Antibody Fv design against an Actinomycetes 2Fe-2S protein

A tryptophan stands out at this site, next to a methionine in a cysteine-rich loop. The target is a 2Fe-2S iron-sulfur cluster-binding protein from Actinomycetes, possibly just one domain of it, and the binder is an antibody Fv.

Target sequence: MGFGEVADGGFEVVLARSAHTVTVTPGESILDALEARGVDAPWMCRSGICGTCETAVIEGDPDHRDNVLSDAERAAGRSIMLCVSRSLSGRLVLDL

Starting design: VH: EVQLVESGGGLVQPGGSLRLSCAASGFTLSRHLMSWVRQAPGKGLEWVSVILVSGGTHYADSVKGRFTISRHNSKNTLYLQMNSLRAEDTAVYYCARQGSQLGVWGQGTTVTVSS VL: DIVMTQSPSFLSASVGDRVTITCRASQGIDYALAWYQQKPGKAPKLLIYAADNLQSGVPSRFSGSGSGTEFTLTISSLQPEDFATYYCQQLFDISGYTFGQGTKLEIK

In silico complex, binder last:
Amino acid sequence: MGFGEVADGGFEVVLARSAHTVTVTPGESILDALEARGVDAPWMCRSGICGTCETAVIEGDPDHRDNVLSDAERAAGRSIMLCVSRSLSGRLVLDL
Amino acid sequence: EVQLVESGGGLVQPGGSLRLSCAASGFTLSRHLMSWVRQAPGKGLEWVSVILVSGGTHYADSVKGRFTISRHNSKNTLYLQMNSLRAEDTAVYYCARQGSQLGVWGQGTTVTVSS
Amino acid sequence: DIVMTQSPSFLSASVGDRVTITCRASQGIDYALAWYQQKPGKAPKLLIYAADNLQSGVPSRFSGSGSGTEFTLTISSLQPEDFATYYCQQLFDISGYTFGQGTKLEIK
């Protein structure tokens, strides 16, 4: 698993509850990558404004692109909007 | 067995307070957006409040400043603290896990605000 | 707040009819719309999520369509158990997940 550094903007997501790892490519959202693997995750708007896809972050540094969380919540990095947000770290561990 | 069960409704005078509870089973409540929705007798559904996975909260203008949504994660329970109650708050109150194919509603608890 | 307006407010129909209920949003909400069925004395039941996705266990005679500001719930051949009140809800703006006023569907 090559994901310490992701040169093309891709990154890896670890699903903590199943221990599966999903690669998220630059052209897809976390939500898209999960759906391609058959992982059922909450969604509605897919545009980062409704909050429905919010998921807890156990480890990693989110690149927040939502319009839902407050500045303090984004800085804390304890949750992420699967539909639009990405990762500053090569790896995120999500409570899924 | 995913289930939500509301409790704590009752009769209260205007200006009074009540706390509603919503016990969740079959899922971890703190992993999902949770809402309160109410329905006045003979009327439509009115969204009241939501709590985010992050703990952030939002309220309908009609209840802002009077109602507080919260949760107790180890008890797997959602709460709605209702203060300064008015006659127009009379309704059945539902808790709901909203916004996706995972959506589920409780059966509701009745709040009556009357002199 | 995003205002959701349903049309019609009341509808009389016969078993076997094709029924159409419309929901209009006061601003664009993309696909962030759900449809619910509610029978007297019962909690609402989710029918359609994200405008056109049929919830598991809901009969295929129900379908949803639309995006942006105009949405439609269709029942292709009305059954006796379909007489109920129907609500749309927008889940676009987390500061207020507003509902339409409802459409009561009655037997003719």

All structures here are computed, and each change in binding comes from a model's assessment of the predicted interface, with nothing measured. Binder residues are marked heavy or light and numbered sequentially along each chain, without an antibody numbering scheme. Unmarked residues belong to the target.

1. Heavy R31K, in CDR-H1, is predicted to impair binding. Like the arginine, the lysine forms a salt bridge with D95 and lies against the similarly charged R17, so the contacts do not explain the loss. The starting design stays.

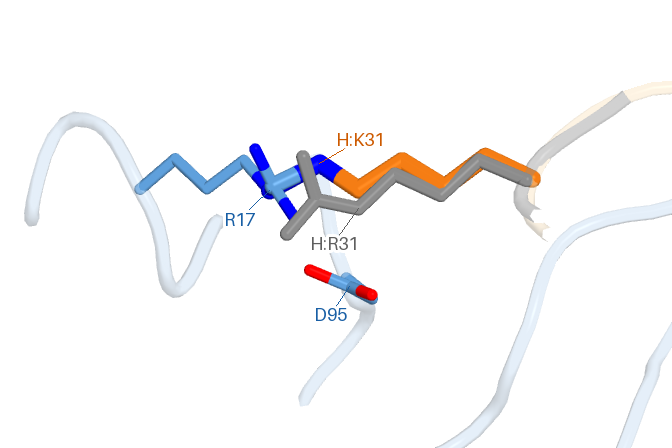
Heavy R31K near R17 and D95, with the old side chain in gray, the new one in orange and target residues in blue. Only one of the repeated predictions is pictured each time, with dashes for its possible hydrogen bonds; the text follows the consensus of the predictions, so the two can differ.

2. Heavy L52R, heavy S100H and light Y31D together are predicted to improve binding. In CDR-H2, arginine replaces a leucine that hardly reached the target, pairing with the acidic E54 and E73, although neighboring backbone hydrogen bonds to E54 disappear. In CDR-H3, serine rested against P42 and W43, whereas histidine hydrogen-bonds to D40 and W43. In CDR-L1, aspartate bonds to S47 where tyrosine only grazed M44. No swap can take sole credit, and all three carry forward.

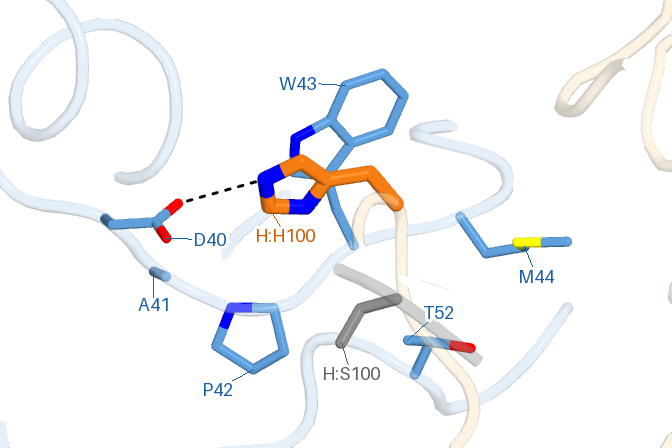
Heavy S100H with the target loop from D40 to M44, and T52.

3. With light D31E, predicted binding is essentially unchanged. The longer acid loses the S47 hydrogen bond and finds no stable partner. Bonds from CDR-H3 also lapse, but new light chain contacts with W43, C45 and C50 may compensate. Aspartate stays.

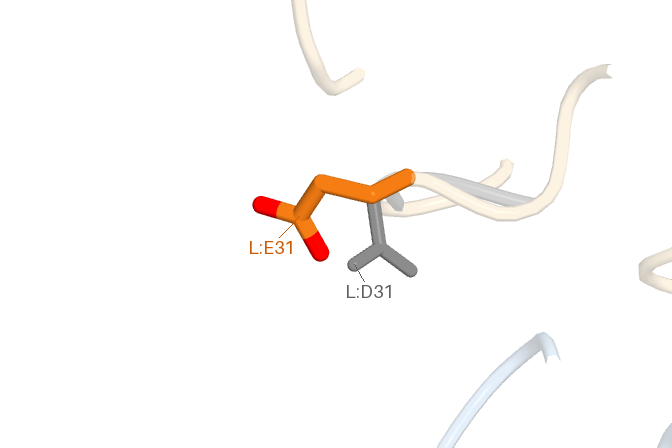
Light D31E, with the old binder laid onto the new pose and no target residue near enough to draw.

4. Combining heavy Q101L, light L91V and light F92L is predicted to diminish binding sharply. Heavy L101 still touches D40 but cannot hydrogen-bond to it as glutamine did. The smaller CDR-L3 side chains still meet M44 and I49, perhaps less snugly. The causes cannot be separated here, and variant 2 remains the best design so far.

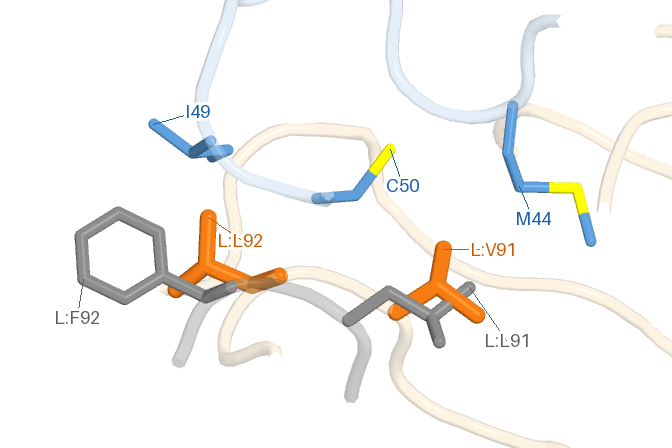
Light L91V and light F92L beside M44, I49 and C50.

5. Light D30E, in CDR-L1, makes no appreciable difference to predicted binding. Aspartate only brushed I49, while glutamate reaches far enough to hydrogen-bond to S47. That hydroxyl already has a partner in light D31, which may be why the bond adds little. The swap is not kept.

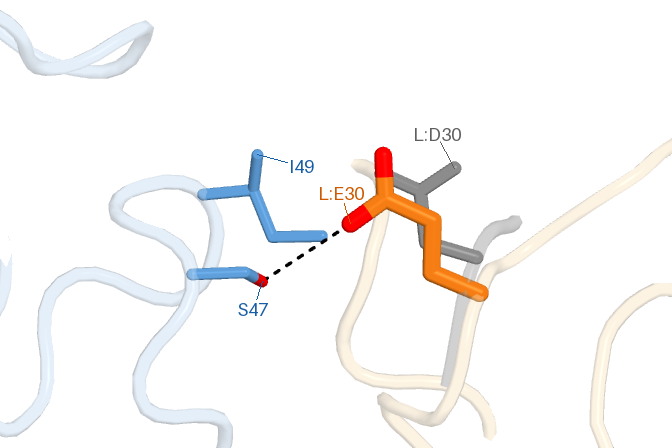
Light D30E near S47 and I49.

6. Heavy R52Y is predicted to impair binding severely. Tyrosine lies against G51 and V68, and the neighboring backbone bonds to E54 return, but the salt bridges with E54 and E73 are gone. This acidic patch appears to value a positive charge above aromatic bulk, and arginine stays.

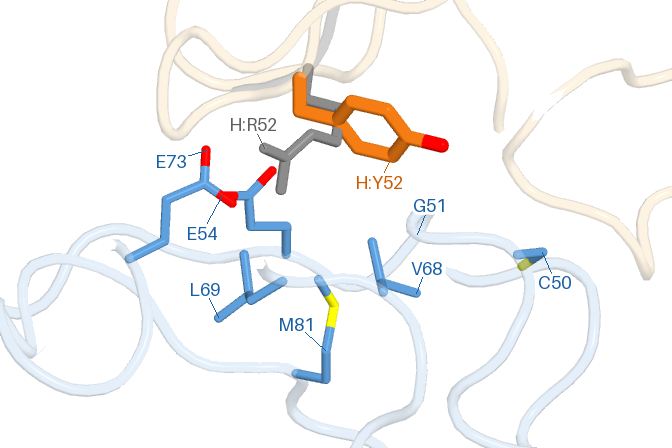
Heavy R52Y among G51, E54, V68 and E73.

7. Heavy H100M is predicted to diminish binding. Methionine nestles against W43 and M44 but loses histidine's hydrogen bonds to D40 and W43, and heavy Q101 also lets go of D40. Hydrophobic contact seems a poor substitute for polar bonds along this loop, so histidine is retained.

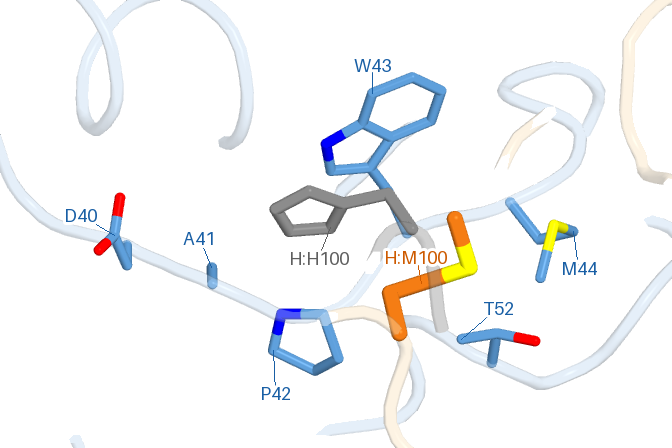
Heavy H100M beside D40, W43 and M44.

8. On its own, light L91V is predicted to impair binding. Leucine lay against M44, whereas the shorter, branched valine touches C50 instead. Losing that cover for the methionine is a plausible cause. This swap may account for part of the drop in variant 4, and it is discarded.

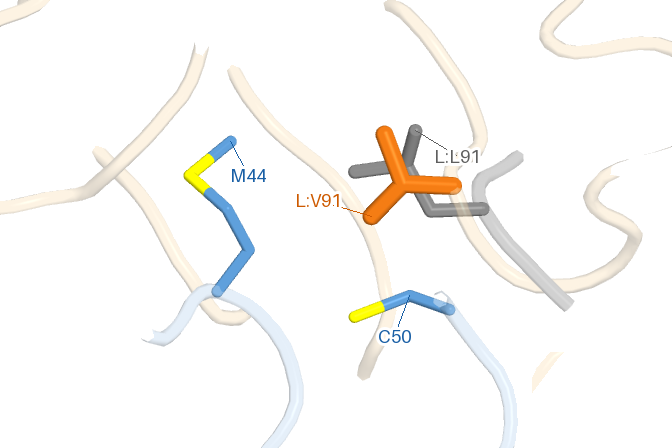
Light L91V with M44 and C50.

9. The charge reversal heavy R31E is predicted to diminish binding. Glutamate turns the like-charge encounter with R17 into a salt bridge but gives up the one with D95. With opposite charges so close together on the target, suiting one probably means opposing the other. Arginine stays.

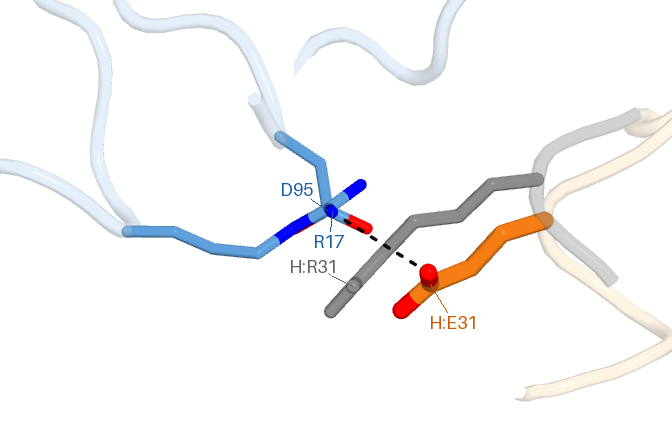
Heavy R31E beside R17 and D95.

10. Heavy R31Q, heavy V53Q and light A34I are jointly predicted to impair binding. Heavy Q31 trades the D95 salt bridge for a backbone hydrogen bond. Heavy Q53 keeps valine's contact with E54 and adds bonds to the backbone of T52 and E54, while light I34 meets M44 more fully than alanine did. These gains may not offset the lost salt bridge and heavy R52's departure from V68. None is kept.

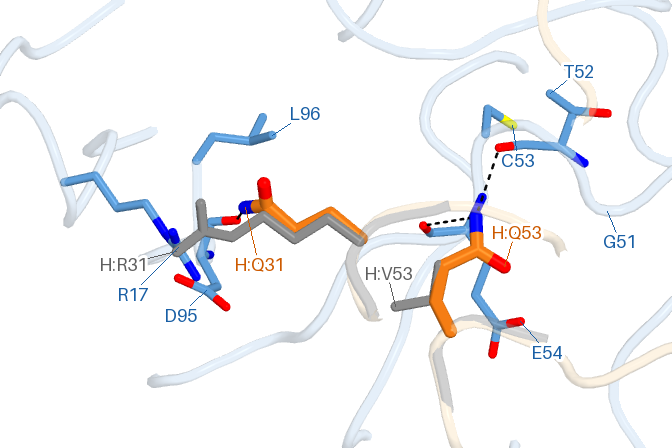
Heavy R31Q and heavy V53Q with R17, T52, E54 and D95.

11. Heavy R31D, heavy Q101K and light L91F leave predicted binding about level. Aspartate pairs with R17 in place of D95, lysine turns the D40 hydrogen bond into a salt bridge, and phenylalanine preserves contact with M44. Gains and losses may cancel, or each swap may be neutral. Variant 2 is still the best design so far.

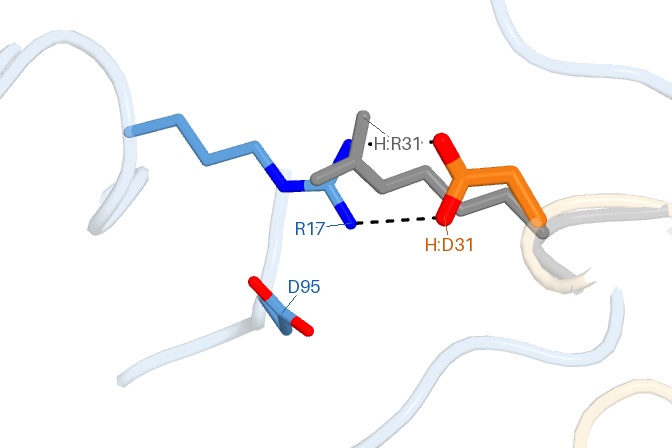
Heavy R31D near R17 and D95.

12. Together, heavy V53A, heavy G99N and light F92I are predicted to diminish binding greatly. Alanine largely withdraws from E54, asparagine hardly engages the target any more than glycine did, and isoleucine still meets I49. Heavy H100 loses its backbone bond to W43 and heavy Q101 its bond to D40, suggesting a disturbed CDR-H3. Blame cannot be assigned to one swap, and all are dropped.

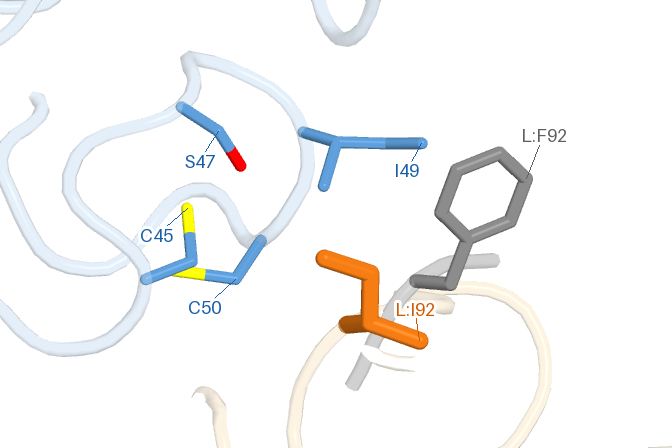
Light F92I near C45, S47, I49 and C50.

13. Heavy S54G, in CDR-H2, is predicted to boost binding. Serine's hydrogen bond to E54 gives way to one from the glycine backbone. Heavy H100 gains a bond to the A41 backbone, and light A32 and light A50 reach C45 and W43. Removing the side chain may let the whole Fv settle more closely. This becomes the best design so far.

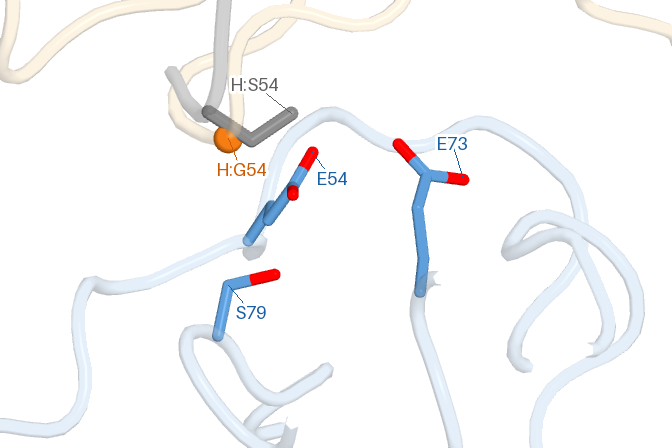
Heavy S54G with E54, E73 and S79.

14. Heavy G54S, light Q55G and light I94S in combination are predicted to impair binding heavily. The restored serine bonds to E54 and E73, and light position 55 has no lasting target contact either way. Light S94 gives up isoleucine's hydrophobic contact with V68 and most of that with C50. Undoing the previous gain probably contributes, as may the lost packing. Variant 13 stands.

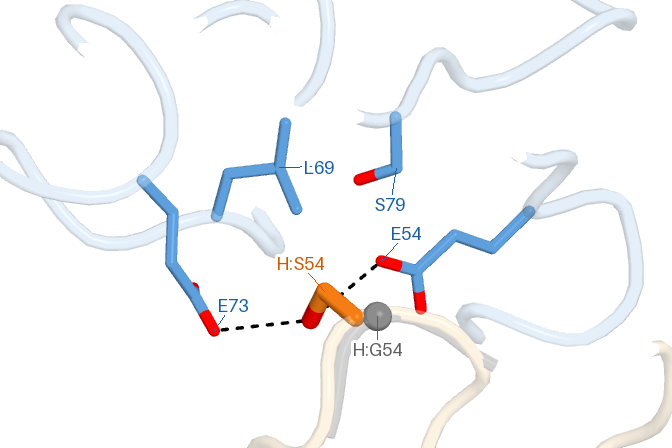
Heavy G54S near E54, L69, E73 and S79.

15. Heavy G54Q is predicted to diminish binding steeply. Glutamine extends to R78 and S79, bonding to the R78 backbone, but glycine's bond to E54 is lost. Heavy H100 also parts from D40, A41 and P42, hinting that bulk here shifts the heavy chain. Glycine stays.

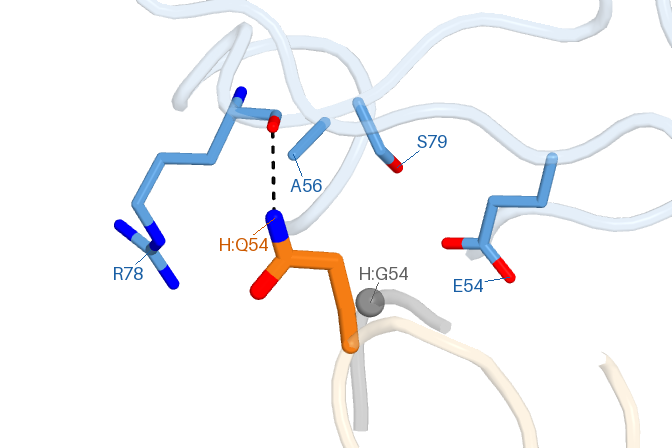
Heavy G54Q with E54, A56, R78 and S79.

16. For heavy G54K, the swap is predicted to impair binding substantially. Lysine lies against A56 and S79 without forming a salt bridge to the nearby acids. The E54 backbone bond and the same heavy H100 contacts vanish, so size seems to matter more than charge here. Glycine is again retained.

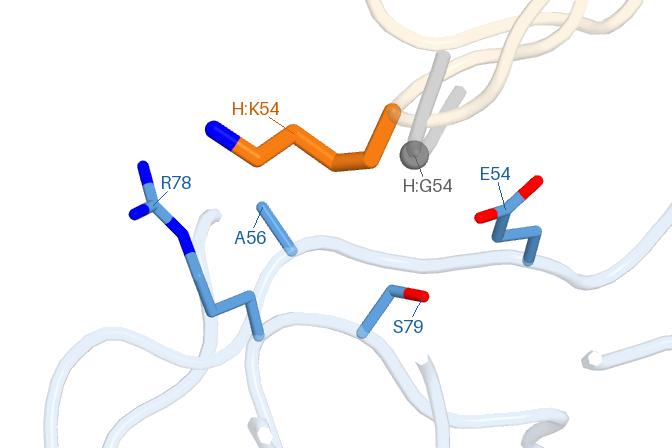
Heavy G54K with E54, A56, R78 and S79.

17. Light D93I, in CDR-L3, is predicted to improve binding greatly. Aspartate had no lasting contact, whereas isoleucine sits against C50 and V68 and its backbone hydrogen-bonds to that of I49. Heavy Q98 also engages M44 and T52, though a few light chain contacts lapse. A nonpolar side chain likely suits this hydrophobic patch far better than a charge, and the swap carries forward.

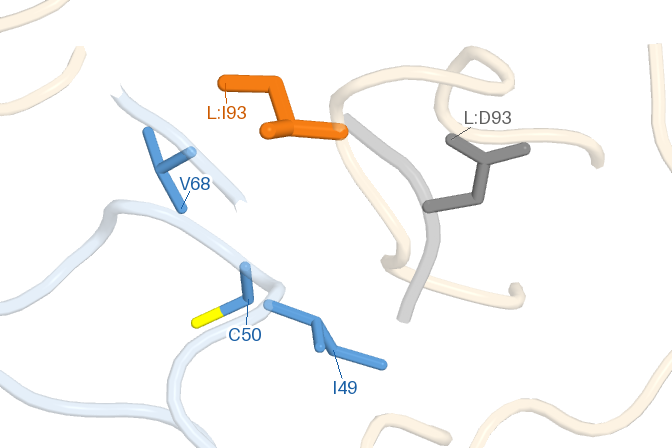
Light D93I beside I49, C50 and V68.

18. Light N53Q, in CDR-L2, has little effect on predicted binding. The longer glutamine rests against W43, which asparagine only skimmed, but that extra contact brings no evident benefit. Asparagine stays.

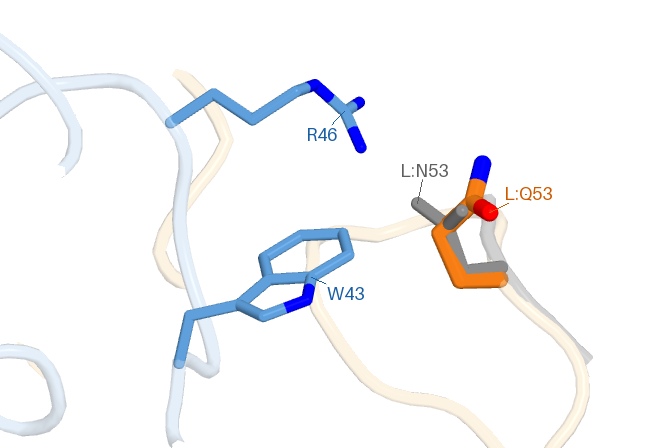
Light N53Q near W43 and R46.

The best design overall is variant 17, carrying heavy L52R, heavy S54G, heavy S100H, light Y31D and light D93I. It is predicted to bind far better than the starting design, and its interface is modelled with confidence.

Final design: VH: EVQLVESGGGLVQPGGSLRLSCAASGFTLSRHLMSWVRQAPGKGLEWVSVIRVGGGTHYADSVKGRFTISRHNSKNTLYLQMNSLRAEDTAVYYCARQGHQLGVWGQGTTVTVSS VL: DIVMTQSPSFLSASVGDRVTITCRASQGIDDALAWYQQKPGKAPKLLIYAADNLQSGVPSRFSGSGSGTEFTLTISSLQPEDFATYYCQQLFIISGYTFGQGTKLEIK

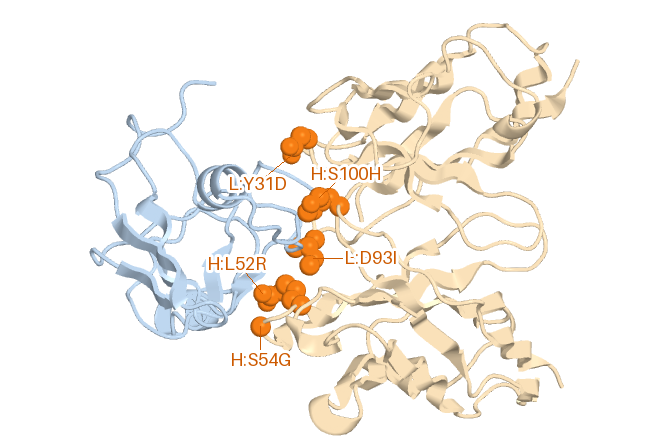
The final complex, with the target in pale blue, the binder in pale orange and side chains that differ from the start as orange spheres.

The predictions favor a binder that covers the target's nonpolar loop residues and matches the polar groups around them. On the light chain, that means isoleucine at position 93 against C50 and V68, and leucine over valine at position 91 against M44. Light F92, beside I49, and light I94 are prudent to keep, though they were changed only alongside other swaps.

On the heavy chain, the predictions favor arginine at position 52 for E54 and E73, glycine at 54 for a close backbone approach to E54, and histidine at 100 for hydrogen bonds to D40 and W43. No replacement tried improves on heavy R31 facing D95.

The changes to avoid, by these predictions, are long side chains at heavy 54 and the loss of charge at heavy 52 or of hydrogen bonding at heavy 100. Lengthening the polar side chains at light 30, 31 or 53 offers no predicted gain, even when it adds a contact.